The target was the NadR/Ttd14 AAA domain-containing protein from Bursaphelenchus.

Target sequence: MSEIAAKIKENYNSKWQVFTVSEASSFLYTGRVERHTLNENQIYQWQKDVLKTIQQLESVYDNIADHETARHTLIICDRGGMDPKAYTPGEDTWNKILEELQTDEKQLLERYHIVIQMHTAPKEFYSTVNNPYRRENYDEAAEINQKYEKLWRNHHNFHSVDNFDARDQQDGWAKKSKQVYQHIKNIIDEN

Starting minibinder: MASSFLEELEEILQEFLNSDDPDDLIDALYALFDKDGGGYIIIFRVKLSRRDRERLRARRRRRR

Folding the sequences together gives this model.
Amino acid sequence: MSEIAAKIKENYNSKWQVFTVSEASSFLYTGRVERHTLNENQIYQWQKDVLKTIQQLESVYDNIADHETARHTLIICDRGGMDPKAYTPGEDTWNKILEELQTDEKQLLERYHIVIQMHTAPKEFYSTVNNPYRRENYDEAAEINQKYEKLWRNHHNFHSVDNFDARDQQDGWAKKSKQVYQHIKNIIDEN
Amino acid sequence: MASSFLEELEEILQEFLNSDDPDDLIDALYALFDKDGGGYIIIFRVKLSRRDRERLRARRRRRR
């Protein structure tokens, strides 16, 4: 604990820069592809190209960071290398894509230093104030959040933070937020 | 959707990672995550500065 605190103080004199990697599939869809019109071979190639695009977009900011002398770099990824799996039909197809790209799920996960899940808040906290359309959208949001959790929860540095505790208990939120802050800062100590 | 959230998150992190006061960062993250109660998965890559990577390599060599 004291060594971590000392390293955090040492890094307090370092400045950070922050970059964001946008969602690759959204970028590619600006080319006007309509996924529902694609056949199976086109879907296979599309998902392979989405993964390649994710990696290329990440490399742009990696290269900038690799030449940054004084500042640490935090890169926030909207989607990572595991996310295309959710849209790839069948495990065999996904494994074939990975083999062609000479990678595997372990390598895709290890590209990222920390994964933080903020859970969708419990339904009852929205139903006391919101209209009925919000409840239906809430169920869909929770389902999507759990879908992506399944992709990422095996990451060695996966952390889950309950939104409910944060919203209802200010002390609980402050403690959880300090944990998120500490996770980001502790990456320095492990590198 | 995710673009607006990520832009705010980036701005918050840029400002407060450079700050000496972590409580301001905590307050900003609380406000951002409290907006609609939605769930998020946030994925980070971290790269140390070249100077600090070289310092850490030098320290490890001396400790051998």

All structures and effects described here came from computation, and none was measured experimentally.

The first step, L17F, gave weaker predicted binding than the starting design, the initial baseline. Binder L17, in the loop after the first helix, lay against the target's W16 and L74. With phenylalanine there, no reliable pose emerged, suggesting that a rigid ring fitted this hydrophobic spot less well than leucine.

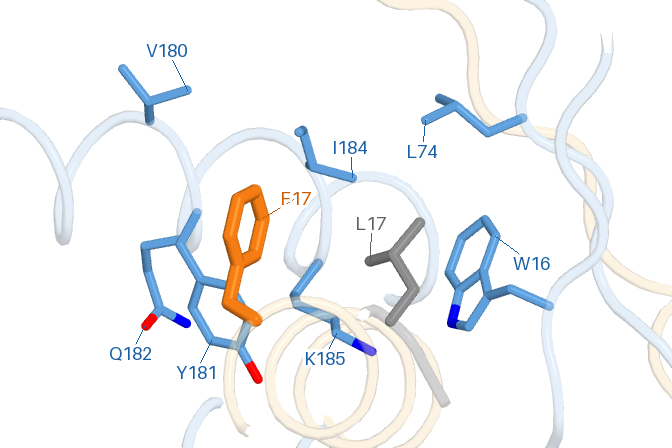
L17F overlaid on the earlier pose near target W16 and L74, with the old side chain gray, the new one orange and target residues blue. Throughout, dashed lines are the polar contacts of just the one model drawn; the discussion ignores those that don't recur across predictions.

Q14A should come out ahead of the baseline if tested, and it was carried forward. In the first helix, glutamine had touched target V18 and hydrogen-bonded to its backbone. Alanine kept only the nonpolar contact, while binder N18 settled against target W16. Alanine's preference for helices may have outweighed the lost bond.

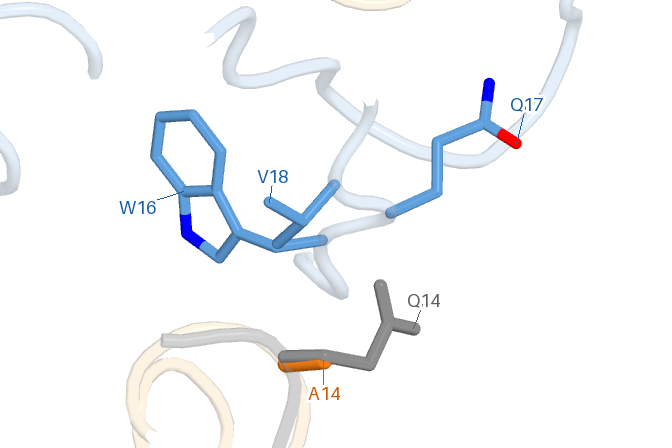
Q14A beside target W16, Q17 and V18.

For I42L, the predicted consequence for complex formation was a gain, and it joined the baseline. This residue in the binder's strand kept its backbone hydrogen bond with target I116 and its contact with M118, but leucine also nestled against I116. Branching farther from the backbone probably let it fill that greasy surface better.

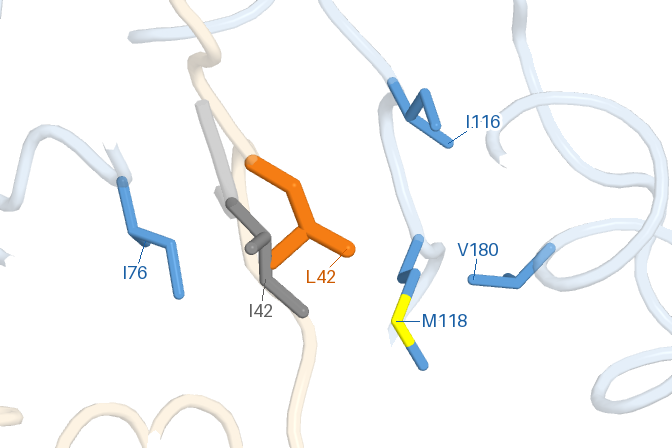
I42L among target I76, I116, M118 and V180.

Against the baseline, K47R was predicted to bind far more weakly. At the end of the strand, lysine had rested on target D62 and A65, formed a salt bridge with D66 and paired its backbone with T73. Arginine preserved the charge but yielded no dependable pose, so its broader tip may not have fitted.

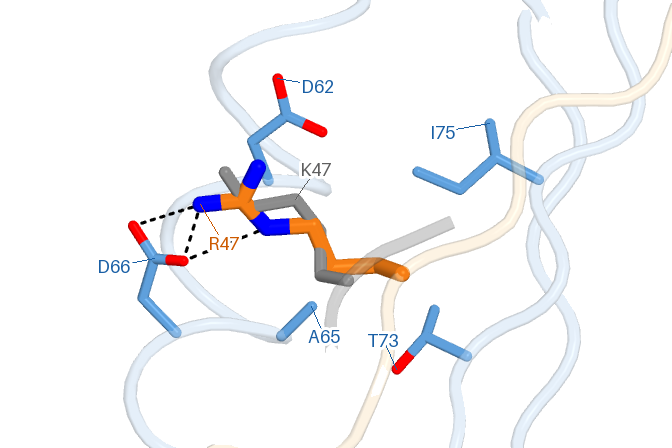
K47R near target D62, A65, D66 and T73.

F44Y would be expected to fall far behind the baseline. In mid-strand, phenylalanine sat among target L74, I76 and I114, with backbone hydrogen bonds to H113 and I114. The variant could not be placed with confidence. Burying a hydroxyl without a partner is costly, and that was the likely problem.

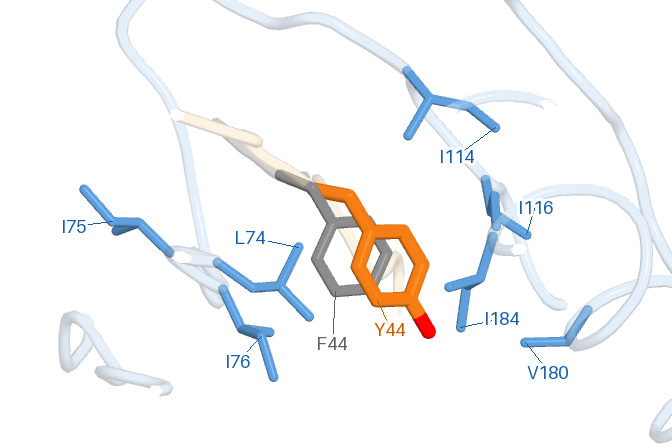
F44Y surrounded by target L74, I76, I114 and I116.

L17W brought a large predicted loss in complex formation. The loop leucine by then touched target I188 as well as W16 and L74, and tryptophan left the binder without a convincing pose. It fared worse than phenylalanine had, consistent with limited room here.

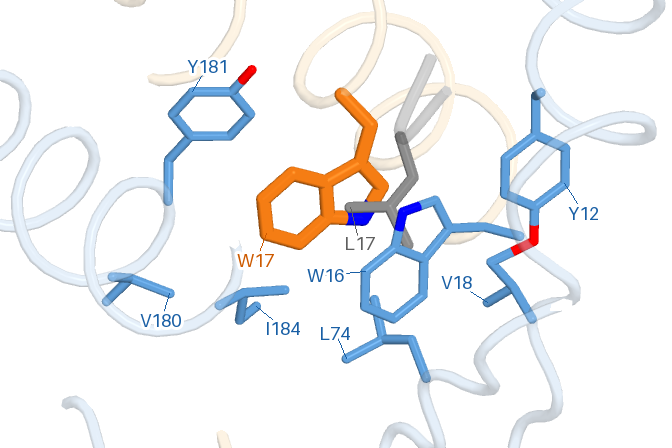
L17W near target W16, V18, L74 and I184.

R51Q and the baseline were about equivalent in predicted binding, so arginine stayed. This residue in the binder's third helix kept its backbone hydrogen bond with target T69 and merely shifted its side contact from A70 to T69. The charge seemed to matter little.

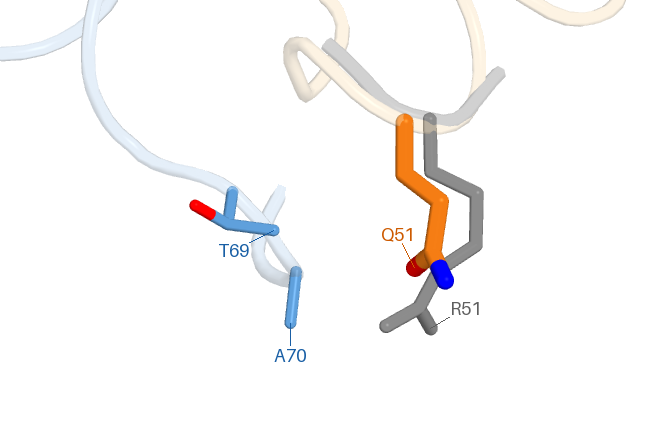
R51Q beside target T69 and A70.

If tested, L29F should trail the baseline. From the second helix, leucine had leaned on target V180 and Y181, whereas phenylalanine met S177 instead. Binder L25 also lost Y181, and the first helix gave up contacts with target I76 and V18. Despite some new contacts, the ring appeared to unsettle both helices.

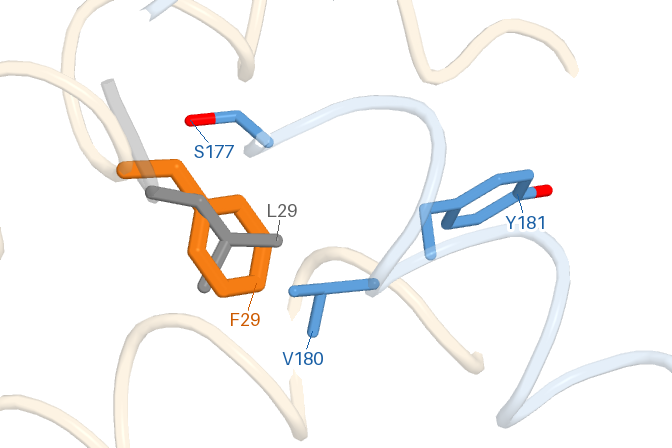
L29F facing target S177, V180 and Y181.

The modelled effect of R53L on complex formation was a loss. Arginine, in the third helix, had lain against target D66 and hydrogen-bonded to its backbone. Leucine made no lasting contact with the target, presumably because it offered nothing to this acidic patch.

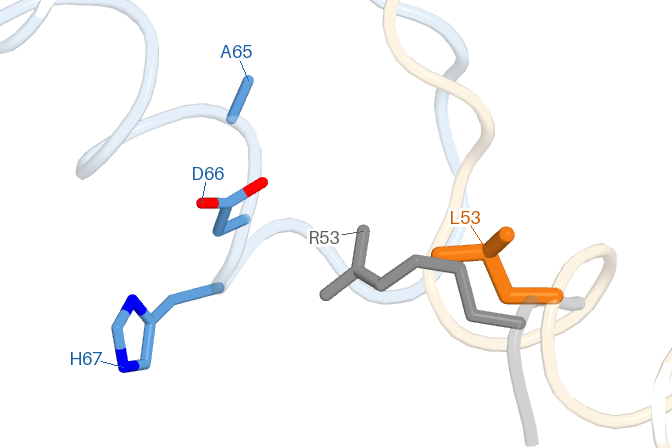
R53L near target A65, D66 and H67.

Compared with the baseline, I43K was weaker in predicted binding. The strand isoleucine had touched target C77, R79, Y112 and W152. Lysine kept the backbone bond with C77 and added a salt bridge to D83 and a hydrogen bond to the D78 backbone. However, side-chain contact with C77 went, along with several contacts from the binder's helices. The new polar bonds may not have repaid the cost of putting a charge in a largely hydrophobic site.

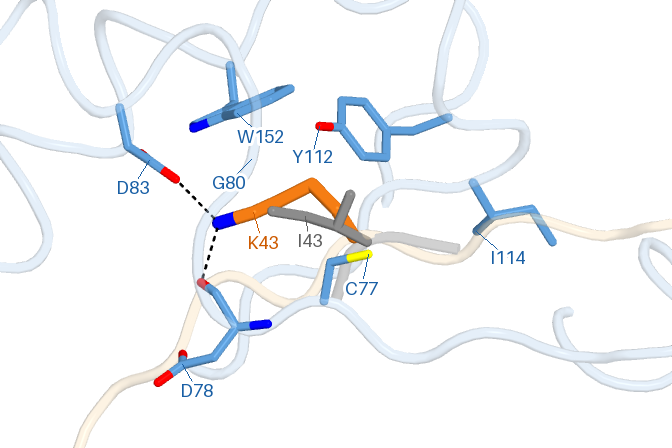
I43K among target C77, D78, D83, Y112 and W152.

D34K would be expected to outperform the baseline, and it was kept. Both side chains touched target W173 from the end of the second helix. Elsewhere, binder F44 reached target I184 and binder R53 gained a salt bridge with D66, while binder Y30 lost a hydrogen bond to S177. Lysine suits both an aromatic neighbour and a helix C-terminus better than aspartate, though the local contacts did not establish the cause.

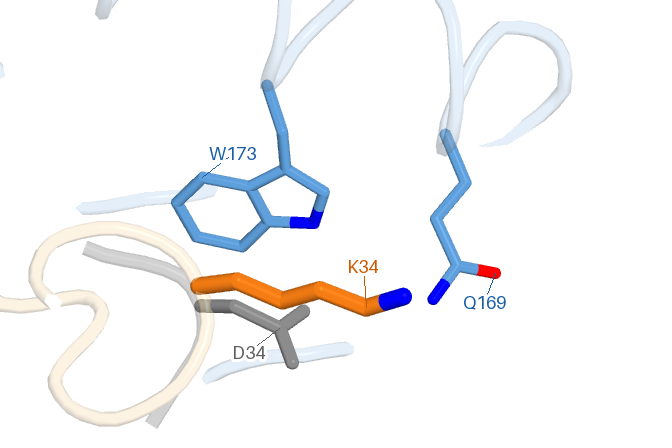
D34K beside target Q169 and W173.

With I41T, the predicted result was a large loss in complex formation. This strand isoleucine had fitted against target Q117, Y148 and W152, and threonine gave no trustworthy pose. Both residues favor strands, so the smaller, more polar side chain probably failed to cover the aromatic surface.

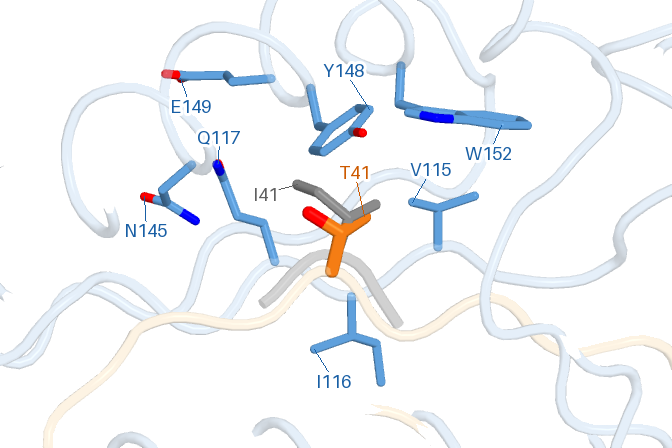
I41T facing target Q117, Y148 and W152.

L17A was far weaker than the baseline in predicted binding. Alanine still touched target W16 but lost L74 and I188. Since both larger rings had also done poorly, this loop position seemed to need a side chain of about leucine's size and shape.

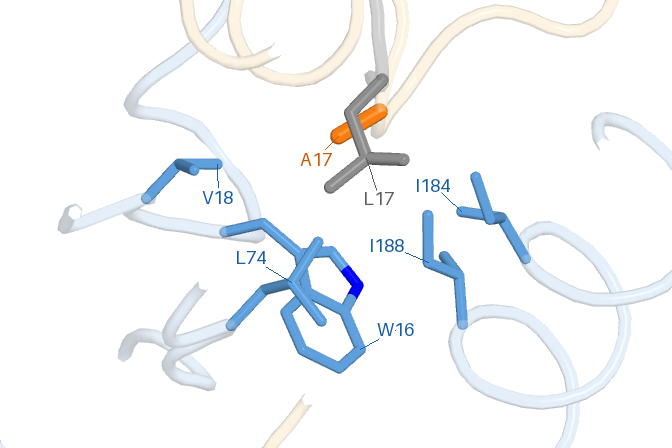
L17A near target W16, L74 and I188.

F33N should come out well behind the baseline in a test. From the second helix, phenylalanine had spanned target M118, W173, K176, S177 and V180. Asparagine retained only M118, and was probably too short and polar to fill the pocket.

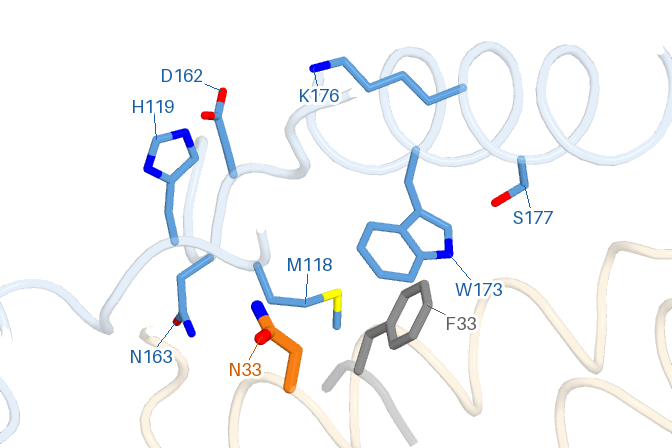
F33N near target M118, W173, K176 and S177.

F33W carried a predicted loss in complex formation, though a smaller one than asparagine. Tryptophan likewise kept only target M118, and binder L25 and I26 came away from target Y181. Aromatic character was apparently not enough, and the larger ring may have been unable to sit where phenylalanine did.

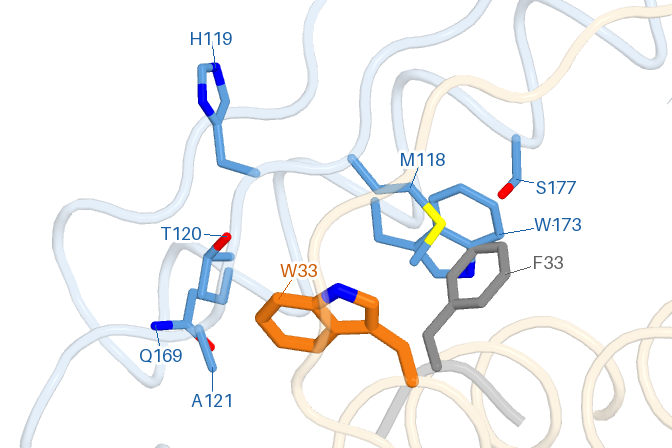
F33W near target M118, H119, W173 and S177.

Set against the baseline, G38L was roughly equivalent in predicted binding and was not adopted. Glycine, in the loop before the strand, only grazed target H119 and T120, whereas leucine reached Y126 and R134. Other contacts came and went, with binder L17 losing target L74, and these changes may have offset the added surface.

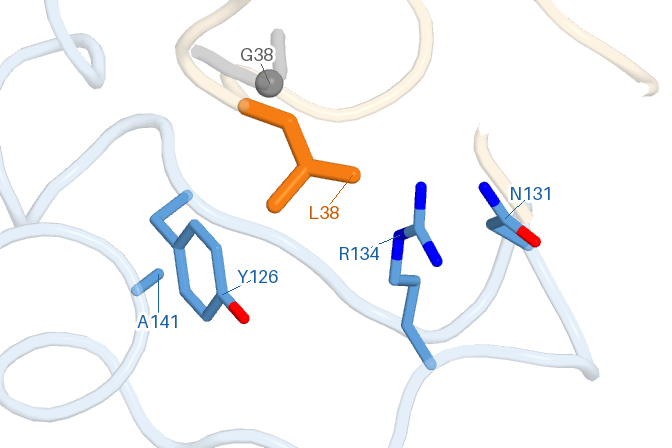
G38L near target Y126, N131 and R134.

S49P would be expected to come out level with the baseline, and serine remained. In the loop after the strand, serine touched target A70 and R71 and made a backbone hydrogen bond to H72. Proline, which has no amide hydrogen, lost that bond but added contact with T69 and H72, apparently an even trade.

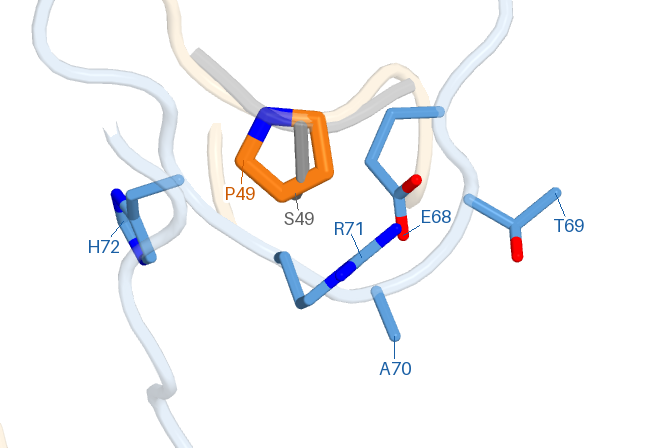
S49P alongside target T69, A70, R71 and H72.

The best design overall combined Q14A, I42L and D34K. It had a confidently modelled interface and was predicted to bind far better than the start.

Final minibinder: MASSFLEELEEILAEFLNSDDPDDLIDALYALFKKDGGGYILIFRVKLSRRDRERLRARRRRRR

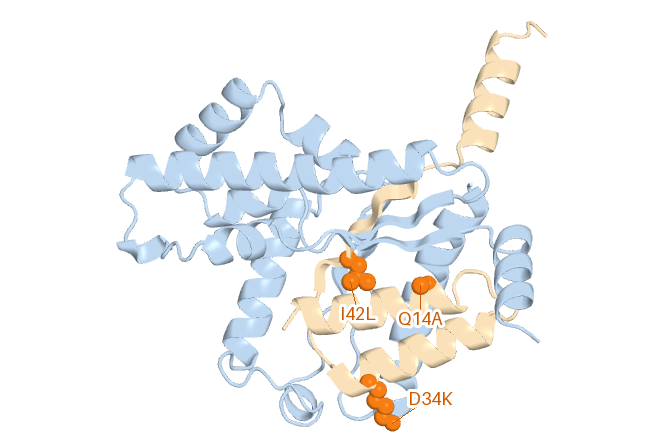
The final complex, with the target pale blue, the binder pale orange and the side chains that differ from the start as orange spheres.

The predictions favored a binder built around a strand, residues 40 to 47, whose backbone paired with the target's T73 to C77 and H113 to M118 segments. Along it they favored isoleucine at 41 against target Y148 and W152, leucine at 42 against I116 and M118, isoleucine at 43 against C77, Y112 and W152, and phenylalanine at 44 among L74, I76 and I114. Outside the strand, they preferred closely fitted hydrophobic side chains: binder L17 by target W16 and L74, L29 by Y181, and F33 between M118 and W173.

Positive charge was favored at the acidic edge, where binder K47 and R53 met target D66 and binder R45, never varied, met D62. Alanine at binder 14 and lysine at 34 were preferred over the starting residues, while 38, 49 and 51 tolerated the substitutions tried. The predictions argued against polar groups at binder 33, 41, 43 and 44, larger side chains at 17, 29 and 33, a smaller one at 17, leucine at 53, and even the conservative swap to arginine at 47.